Scientist: The target is an HNH endonuclease from Thermaceae, possibly just one domain of it, and the binder is an antibody Fv.

Target sequence: MSWREVLVIHKTLRGIGWESLLVDRGESGYRNEFLPDGRIVYPGEGLRGNQQPTGGNRILLEAYADKRPMRVFAREGPNRWCDLGKYRVEKVQYSWLPPERRYIYRFTLTPELSTDYESKLWL

Starting design: VH: EVQLLESGGGLEQPGGSLRLSCVVSGFNLGWDPMNWVRQAPGKGLEWVAIIADDETDIYHADSVKGRFTISRDDSKNTLFLQMNNLRAEDTAVYYCTTEVFLPREIDSFFWGQGTLVTVSS VL: DIVMTQSPLSLPVSPGEPASISCRSTQSLLRYDTSDVDWYLQKPGQSPQLLIYLAEKRLSGVPDRFSGSGSGTYFTLKISRVEAEDFGVYYCVQNLQPPGTFGQGTKLEIK

Folding the sequences together gives this model.
Amino acid sequence: MSWREVLVIHKTLRGIGWESLLVDRGESGYRNEFLPDGRIVYPGEGLRGNQQPTGGNRILLEAYADKRPMRVFAREGPNRWCDLGKYRVEKVQYSWLPPERRYIYRFTLTPELSTDYESKLWL
Amino acid sequence: EVQLLESGGGLEQPGGSLRLSCVVSGFNLGWDPMNWVRQAPGKGLEWVAIIADDETDIYHADSVKGRFTISRDDSKNTLFLQMNNLRAEDTAVYYCTTEVFLPREIDSFFWGQGTLVTVSS
Amino acid sequence: DIVMTQSPLSLPVSPGEPASISCRSTQSLLRYDTSDVDWYLQKPGQSPQLLIYLAEKRLSGVPDRFSGSGSGTYFTLKISRVEAEDFGVYYCVQNLQPPGTFGQGTKLEIK
Repeated sequence: MSWREVLVIHKTLRGIGWESLLVDRGESGYRNEFLPDGRIVYPGEGLRGNQQPTGGNRILLEAYADKRPMRVFAREGPNRWCDLGKYRVEKVQYSWLPPERRYIYRFTLTPELSTDYESKLWL
Repeated sequence: EVQLLESGGGLEQPGGSLRLSCVVSGFNLGWDPMNWVRQAPGKGLEWVAIIADDETDIYHADSVKGRFTISRDDSKNTLFLQMNNLRAEDTAVYYCTTEVFLPREIDSFFWGQGTLVTVSS
Repeated sequence: DIVMTQSPLSLPVSPGEPASISCRSTQSLLRYDTSDVDWYLQKPGQSPQLLIYLAEKRLSGVPDRFSGSGSGTYFTLKISRVEAEDFGVYYCVQNLQPPGTFGQGTKLEIK
């Protein structure tokens, strides 16, 4: 997908939108952690100082509380994005980041199984 | 802070050549699409070229196709516009611009200050 | 190419008055449910700066006196109360088909 195709769906120039969020490989200064089980540890908004429960962080906190799915778009190169599908915010942590000497949010995102997939599970 | 600085403009004769440079700071070039946009004196903005990938995703406006070539050198963090067979209608201020992806922060659009190209006999 | 046509090309206003600028495209700019149109301001002696994206969304830091609206082929930028820093040339641009194409510009100038 091109960036403009993503932007029309994501509907904001910010990385965290109402129902979607953007990930990269750290080029933006945010370091996502991709877990072996397919979950993503997504750092909150704010590159300096203690992160606050405002802006994008508020959106993700509310998505956690409301169990609202979040579509994840990953940048794979210049003007090239991949739609990773829907995730839910499974866990929220606000914890000390020793190298940067500040508190940050860590949002654990888990892939959302479709209702059709769940209804077709034979186990 | 992201900054874009154009250079290489000047006075040239029709049929001449110029090479414009845009030095990027505060961000590593190679991750975001880069554009050249020009503005003739007293006129509006005109898109000239885009490079989104160094080999496979390059576009030029029909008015400059075959004469101008956009390129970049990631090791120098620099965008280029090679302008050959210059015409009087190429007289303009040339801006480099990019849509820099900065997730979770602010503004993702940056423009240089521009460099003047004058083509006259 | 998609042609973007702005009106008016010159708009004299006094500070404190409202202003309205229109932009019309030769074809629909709708992508999914959203029109892919941006608005720029170029102040005298400066590079263009983004004000509005996706027809209606204000860029962070842009005052709320600026608003964008429109659908399909017709778009409007409104300034509820013009201030001294608002004078310059306003451009609409389509991003539906690369490369983007700009309108001719509207010069907002002191009456």

Where is the site?

Colleague: It spans the target's N-terminal helix, several strands and the neighbouring loops. Antibody residues carry HC or LC, for heavy or light chain, and are numbered sequentially along each; unlabelled residues are the target's. Every structure, gain, loss and tie here is a computational estimate, not a measurement. Each mutant is compared with the reference, the best design so far.

Scientist: Take HC P33D, HC S108F and LC K57Y together. The proline rests on N79, the serine grazes L13, and the lysine lies against K11.

Colleague: This mutant is predicted to weaken binding greatly. It has no reliable pose, so the new contacts are unknown. Losing proline's rigidity or adding two bulky rings might disturb the fit.

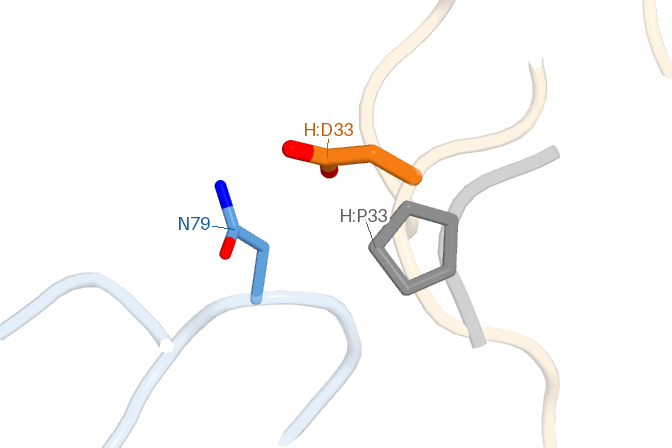
HC P33D near N79, laid onto the reference pose, with the old side chain gray, the new one orange and target residues blue. Dashes in these pictures mark polar contacts in a single prediction; the text counts only contacts that most of the models share.

Scientist: What about HC A52I with HC R104K? The alanine brushes P78 and N79. The arginine contacts I16, Y30, Y42 and E45, and hydrogen-bonds to N32, Y42 and the P43 backbone.

Colleague: Predicted binding is essentially unchanged, so the reference stays. HC I52 takes over N79 from HC P33. HC K104 lies along Y30 and Y42 through E45 without those hydrogen bonds, while HC P103 gains a backbone bond to G15. The arginine's network may be replaceable.

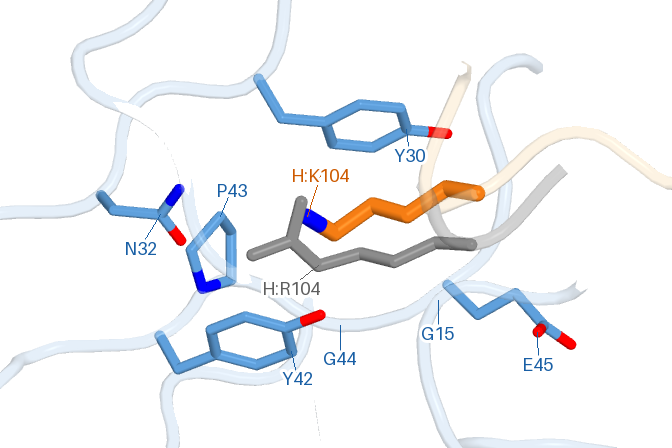
HC R104K with G15, Y30, N32 and Y42 through E45.

Scientist: And HC D32L with HC A52K? The aspartate forms a salt bridge with R75, and the alanine only skims P78 and N79.

Colleague: The pair is predicted to weaken binding, and no dependable pose emerges. Leucine cannot balance R75's charge, a plausible cost, though the lysine may contribute.

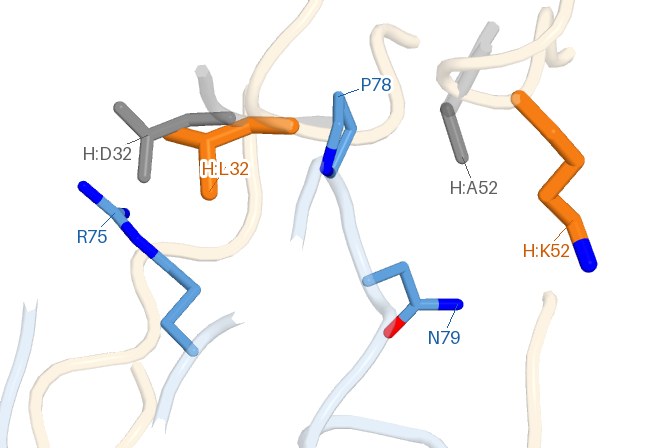
HC A52K and HC D32L, laid onto the reference pose, with R75, P78 and N79.

Scientist: HC E105 touches L47 and hydrogen-bonds to Y30 and, through its backbone, R14. What does HC E105L do?

Colleague: On its own, it is predicted to weaken binding, leaving the pose uncertain. Leucine cannot hydrogen-bond to Y30, which may matter in this version of the loop.

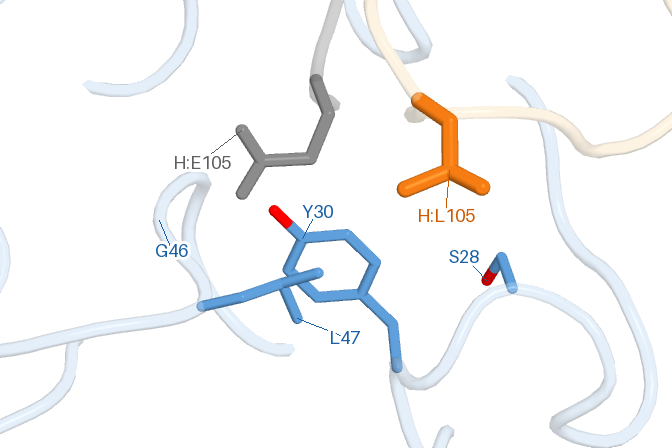
HC E105L with S28, Y30, G46 and L47.

Scientist: Consider HC G30W with LC D36Q. The glycine barely reaches P78, and the aspartate pairs with R4.

Colleague: Together they are predicted to weaken binding sharply, with no trustworthy pose. Glutamine gives up the charge that complements R4, and tryptophan may crowd the HC loop; either could be responsible.

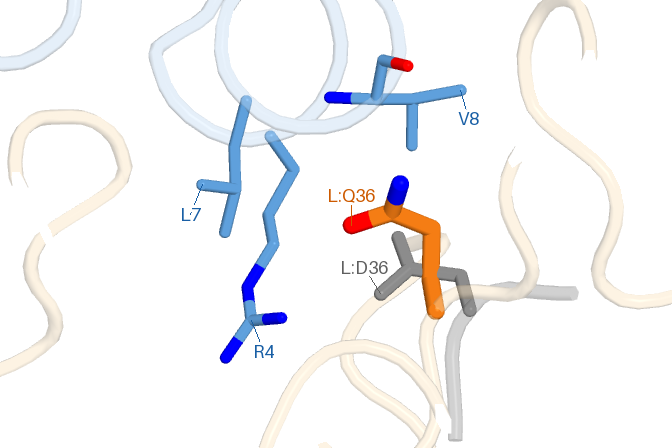
LC D36Q, laid onto the reference pose, with R4, L7 and V8.

Scientist: HC F101 sits against L22, D24, R75 and W81. How does HC F101W fare?

Colleague: Binding is predicted to stay about level, so it isn't kept. The larger ring adds W3, G15 and V23, and its backbone bonds to R75. However, HC R104 loses its hold on N32 and Y42 while picking up L47, so gains and losses may cancel.

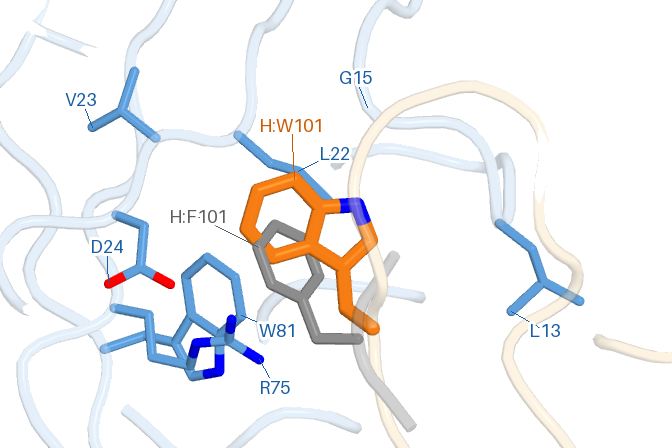
HC F101W with L13, G15, L22, V23, D24, R75 and W81.

Scientist: LC R31 lies against E5 and V8 on the helix. What about LC R31N?

Colleague: That swap is predicted to weaken binding severely, and the pose becomes unreliable. Asparagine is shorter and neutral, so it probably loses both reach across V8 and attraction to the acidic E5.

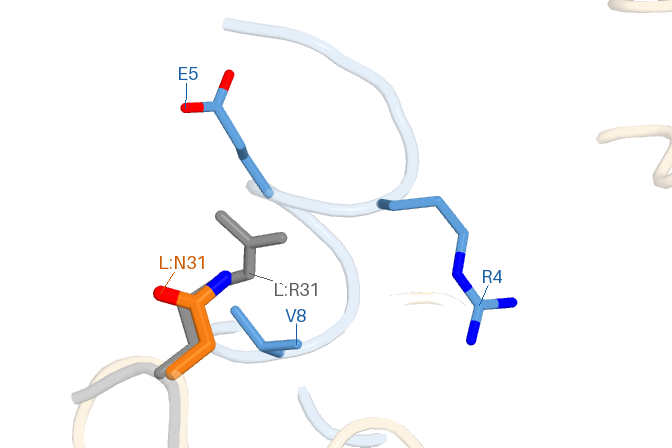
LC R31N with R4, E5 and V8.

Scientist: Suppose HC A52Y, HC F101W and HC R104G come together. The alanine is near N79, the phenylalanine contacts the L22 and W81 patch, and the arginine has its network around Y42.

Colleague: The combination is predicted to strengthen binding and becomes the reference. HC Y52 rests on N79, HC W101 covers G15, L22, V23, D24 and W81, and HC G104 hardly touches the target. HC W31 trades E27 for G26 and P78, and HC E105 loses its bond to Y30. Glycine may let the loop settle around the tryptophan, which was neutral alone, but the tyrosine could also contribute.

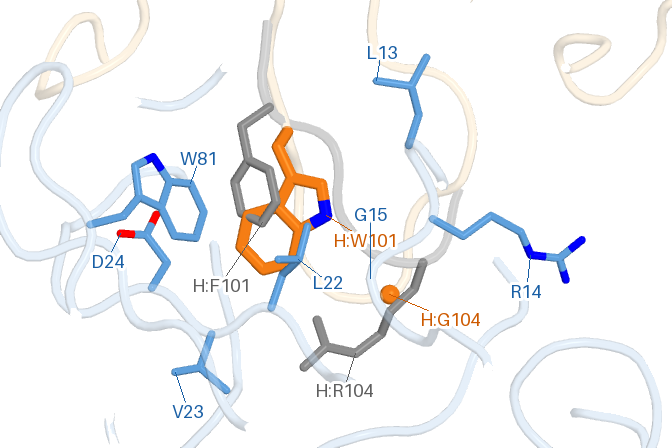
HC F101W and HC R104G with L13, R14, G15, L22, V23, D24 and W81.

Scientist: And HC N28E? That asparagine has no lasting contact with the target.

Colleague: No real change in binding is predicted, and the reference stands. Glutamate finds no steady partner either, so the position probably lies outside the working interface.

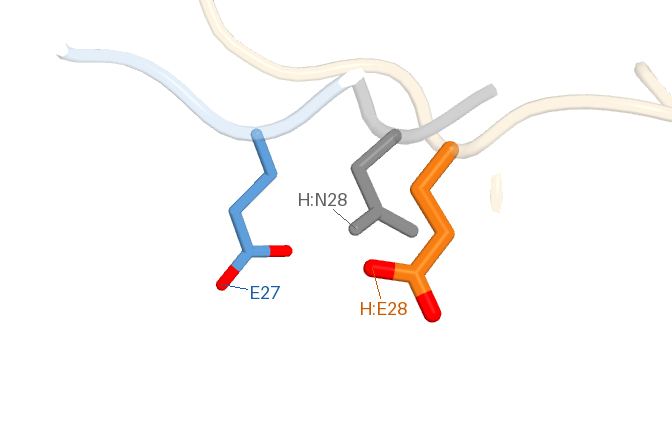
HC N28E with E27.

Scientist: What about HC L102R with HC E105L? HC L102 makes no steady contact, and HC E105 now just rests on L47.

Colleague: These swaps are predicted to strengthen binding, and both enter the reference. HC R102 reaches S28, despite sitting near the like-charged R75. HC L105 keeps L47, and the HC W101 backbone bonds to R75. Leucine hurt earlier, but with the Y30 bond already gone, a nonpolar partner for L47 may cost little. The arginine could equally supply the gain.

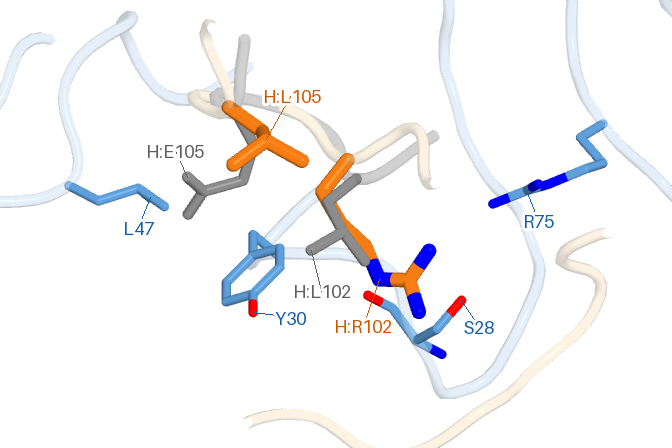
HC L102R and HC E105L with S28, Y30, L47 and R75.

Scientist: Take HC W31R with LC D36L. The tryptophan spreads over R25, G26 and R75 through P78, and the aspartate bridges to R4.

Colleague: This mutant is predicted to weaken binding, so it is dropped. HC R31 gains a salt bridge to D24 and a backbone bond to R75, but brings positive charge near that arginine. LC L36 touches V8 instead of pairing with R4, and LC N95 loses R4 too. The new contacts probably don't repay the lost aromatic surface and R4 pairing.

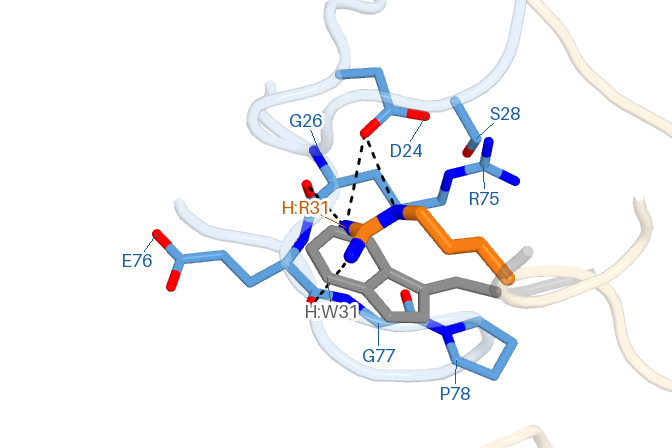
HC W31R with D24, G26, S28 and R75 through P78.

Scientist: LC Y32 currently leans on V8. What happens with LC Y32R?

Colleague: It is predicted to strengthen binding, giving a new reference. The arginine lies against I9 instead. Its long side chain may suit the helix surface, but no salt bridge appears, and the contacts don't really explain the gain.

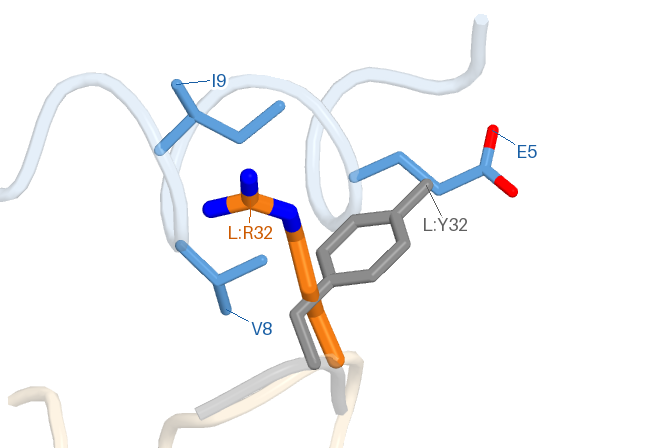
LC Y32R with E5, V8 and I9.

Scientist: And HC G104W, HC L105V and LC R32L? The glycine now makes a backbone hydrogen bond with G46, the leucine touches L47, and the arginine touches I9.

Colleague: The trio is predicted to weaken binding markedly, and the pose shifts. HC W104 meets Y30 and L47 but loses the G46 bond, HC V105 has no steady contact, and LC L32 keeps I9. HC R102 also leaves S28. A bulky ring replacing glycine may reshape the loop, though no swap is tested alone.

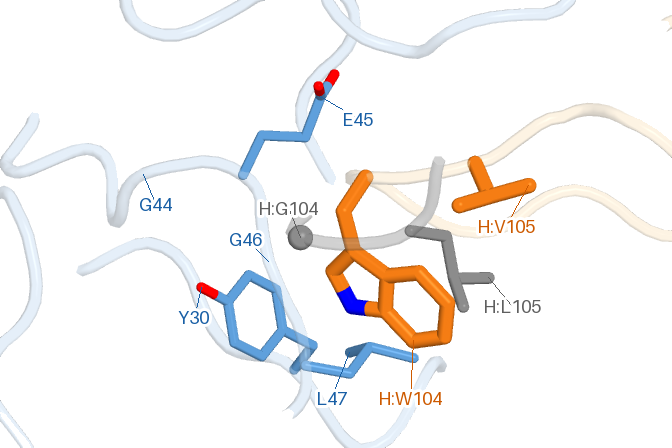
HC G104W and HC L105V with Y30 and G44 through L47.

Scientist: How about LC R32K, LC D36Y and LC L59T? The arginine rests on I9, the aspartate pairs with R4, and the leucine grazes L13.

Colleague: They are predicted to weaken binding greatly, and no credible pose results. Every mutant that replaces LC D36 fares worse, which suggests the R4 salt bridge matters, although other swaps always accompany it.

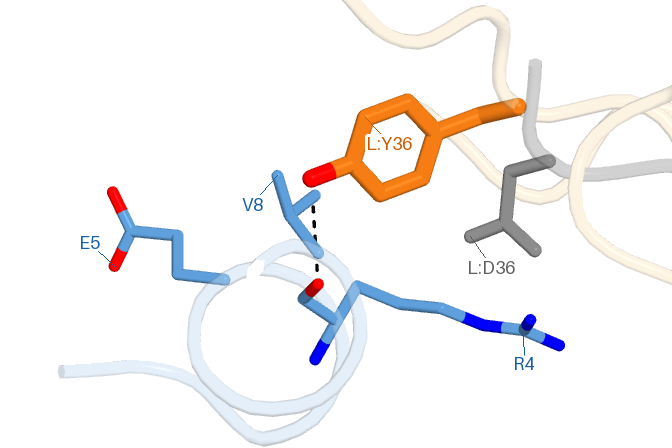
LC D36Y with R4, E5 and V8.

Scientist: Which design is best overall?

Colleague: The one carrying HC A52Y, HC F101W, HC L102R, HC R104G, HC E105L and LC Y32R. It is predicted to bind far more strongly than the start, with moderate confidence in the modelled interface.

Final design: VH: EVQLLESGGGLEQPGGSLRLSCVVSGFNLGWDPMNWVRQAPGKGLEWVAIIYDDETDIYHADSVKGRFTISRDDSKNTLFLQMNNLRAEDTAVYYCTTEVWRPGLIDSFFWGQGTLVTVSS VL: DIVMTQSPLSLPVSPGEPASISCRSTQSLLRRDTSDVDWYLQKPGQSPQLLIYLAEKRLSGVPDRFSGSGSGTYFTLKISRVEAEDFGVYYCVQNLQPPGTFGQGTKLEIK

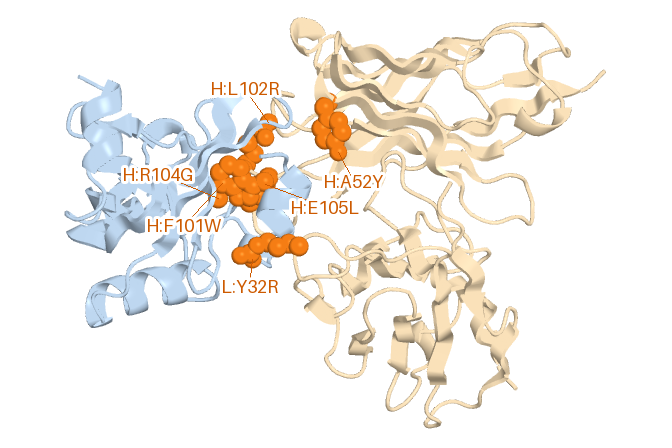
The whole final complex, with the target pale blue, the binder pale orange and side chains that differ from the start as orange spheres.

Scientist: So what does this target want from a binder?

Colleague: The predictions favor acidic partners for its basic residues: LC D36 and HC E99 for R4, LC D33 for K11, and HC D32 for R75. Along the helix they favor arginines at LC 31 and LC 32, the positions best supported by single swaps.

They also favor aromatic cover, with HC W31 over the R25 and P78 loops, HC W101 on L22 and W81, HC Y52 on N79, and the unchanged LC Y53 and HC F109 on L13. In the HC loop, glycine at 104 beside G46, arginine at 102 and leucine at 105 against L47 do well as a set.

They argue against neutralizing LC D36 or HC D32, replacing LC R31 with a short neutral residue, putting a bulky ring at HC 104, or using HC L105 in the otherwise unchanged starting loop.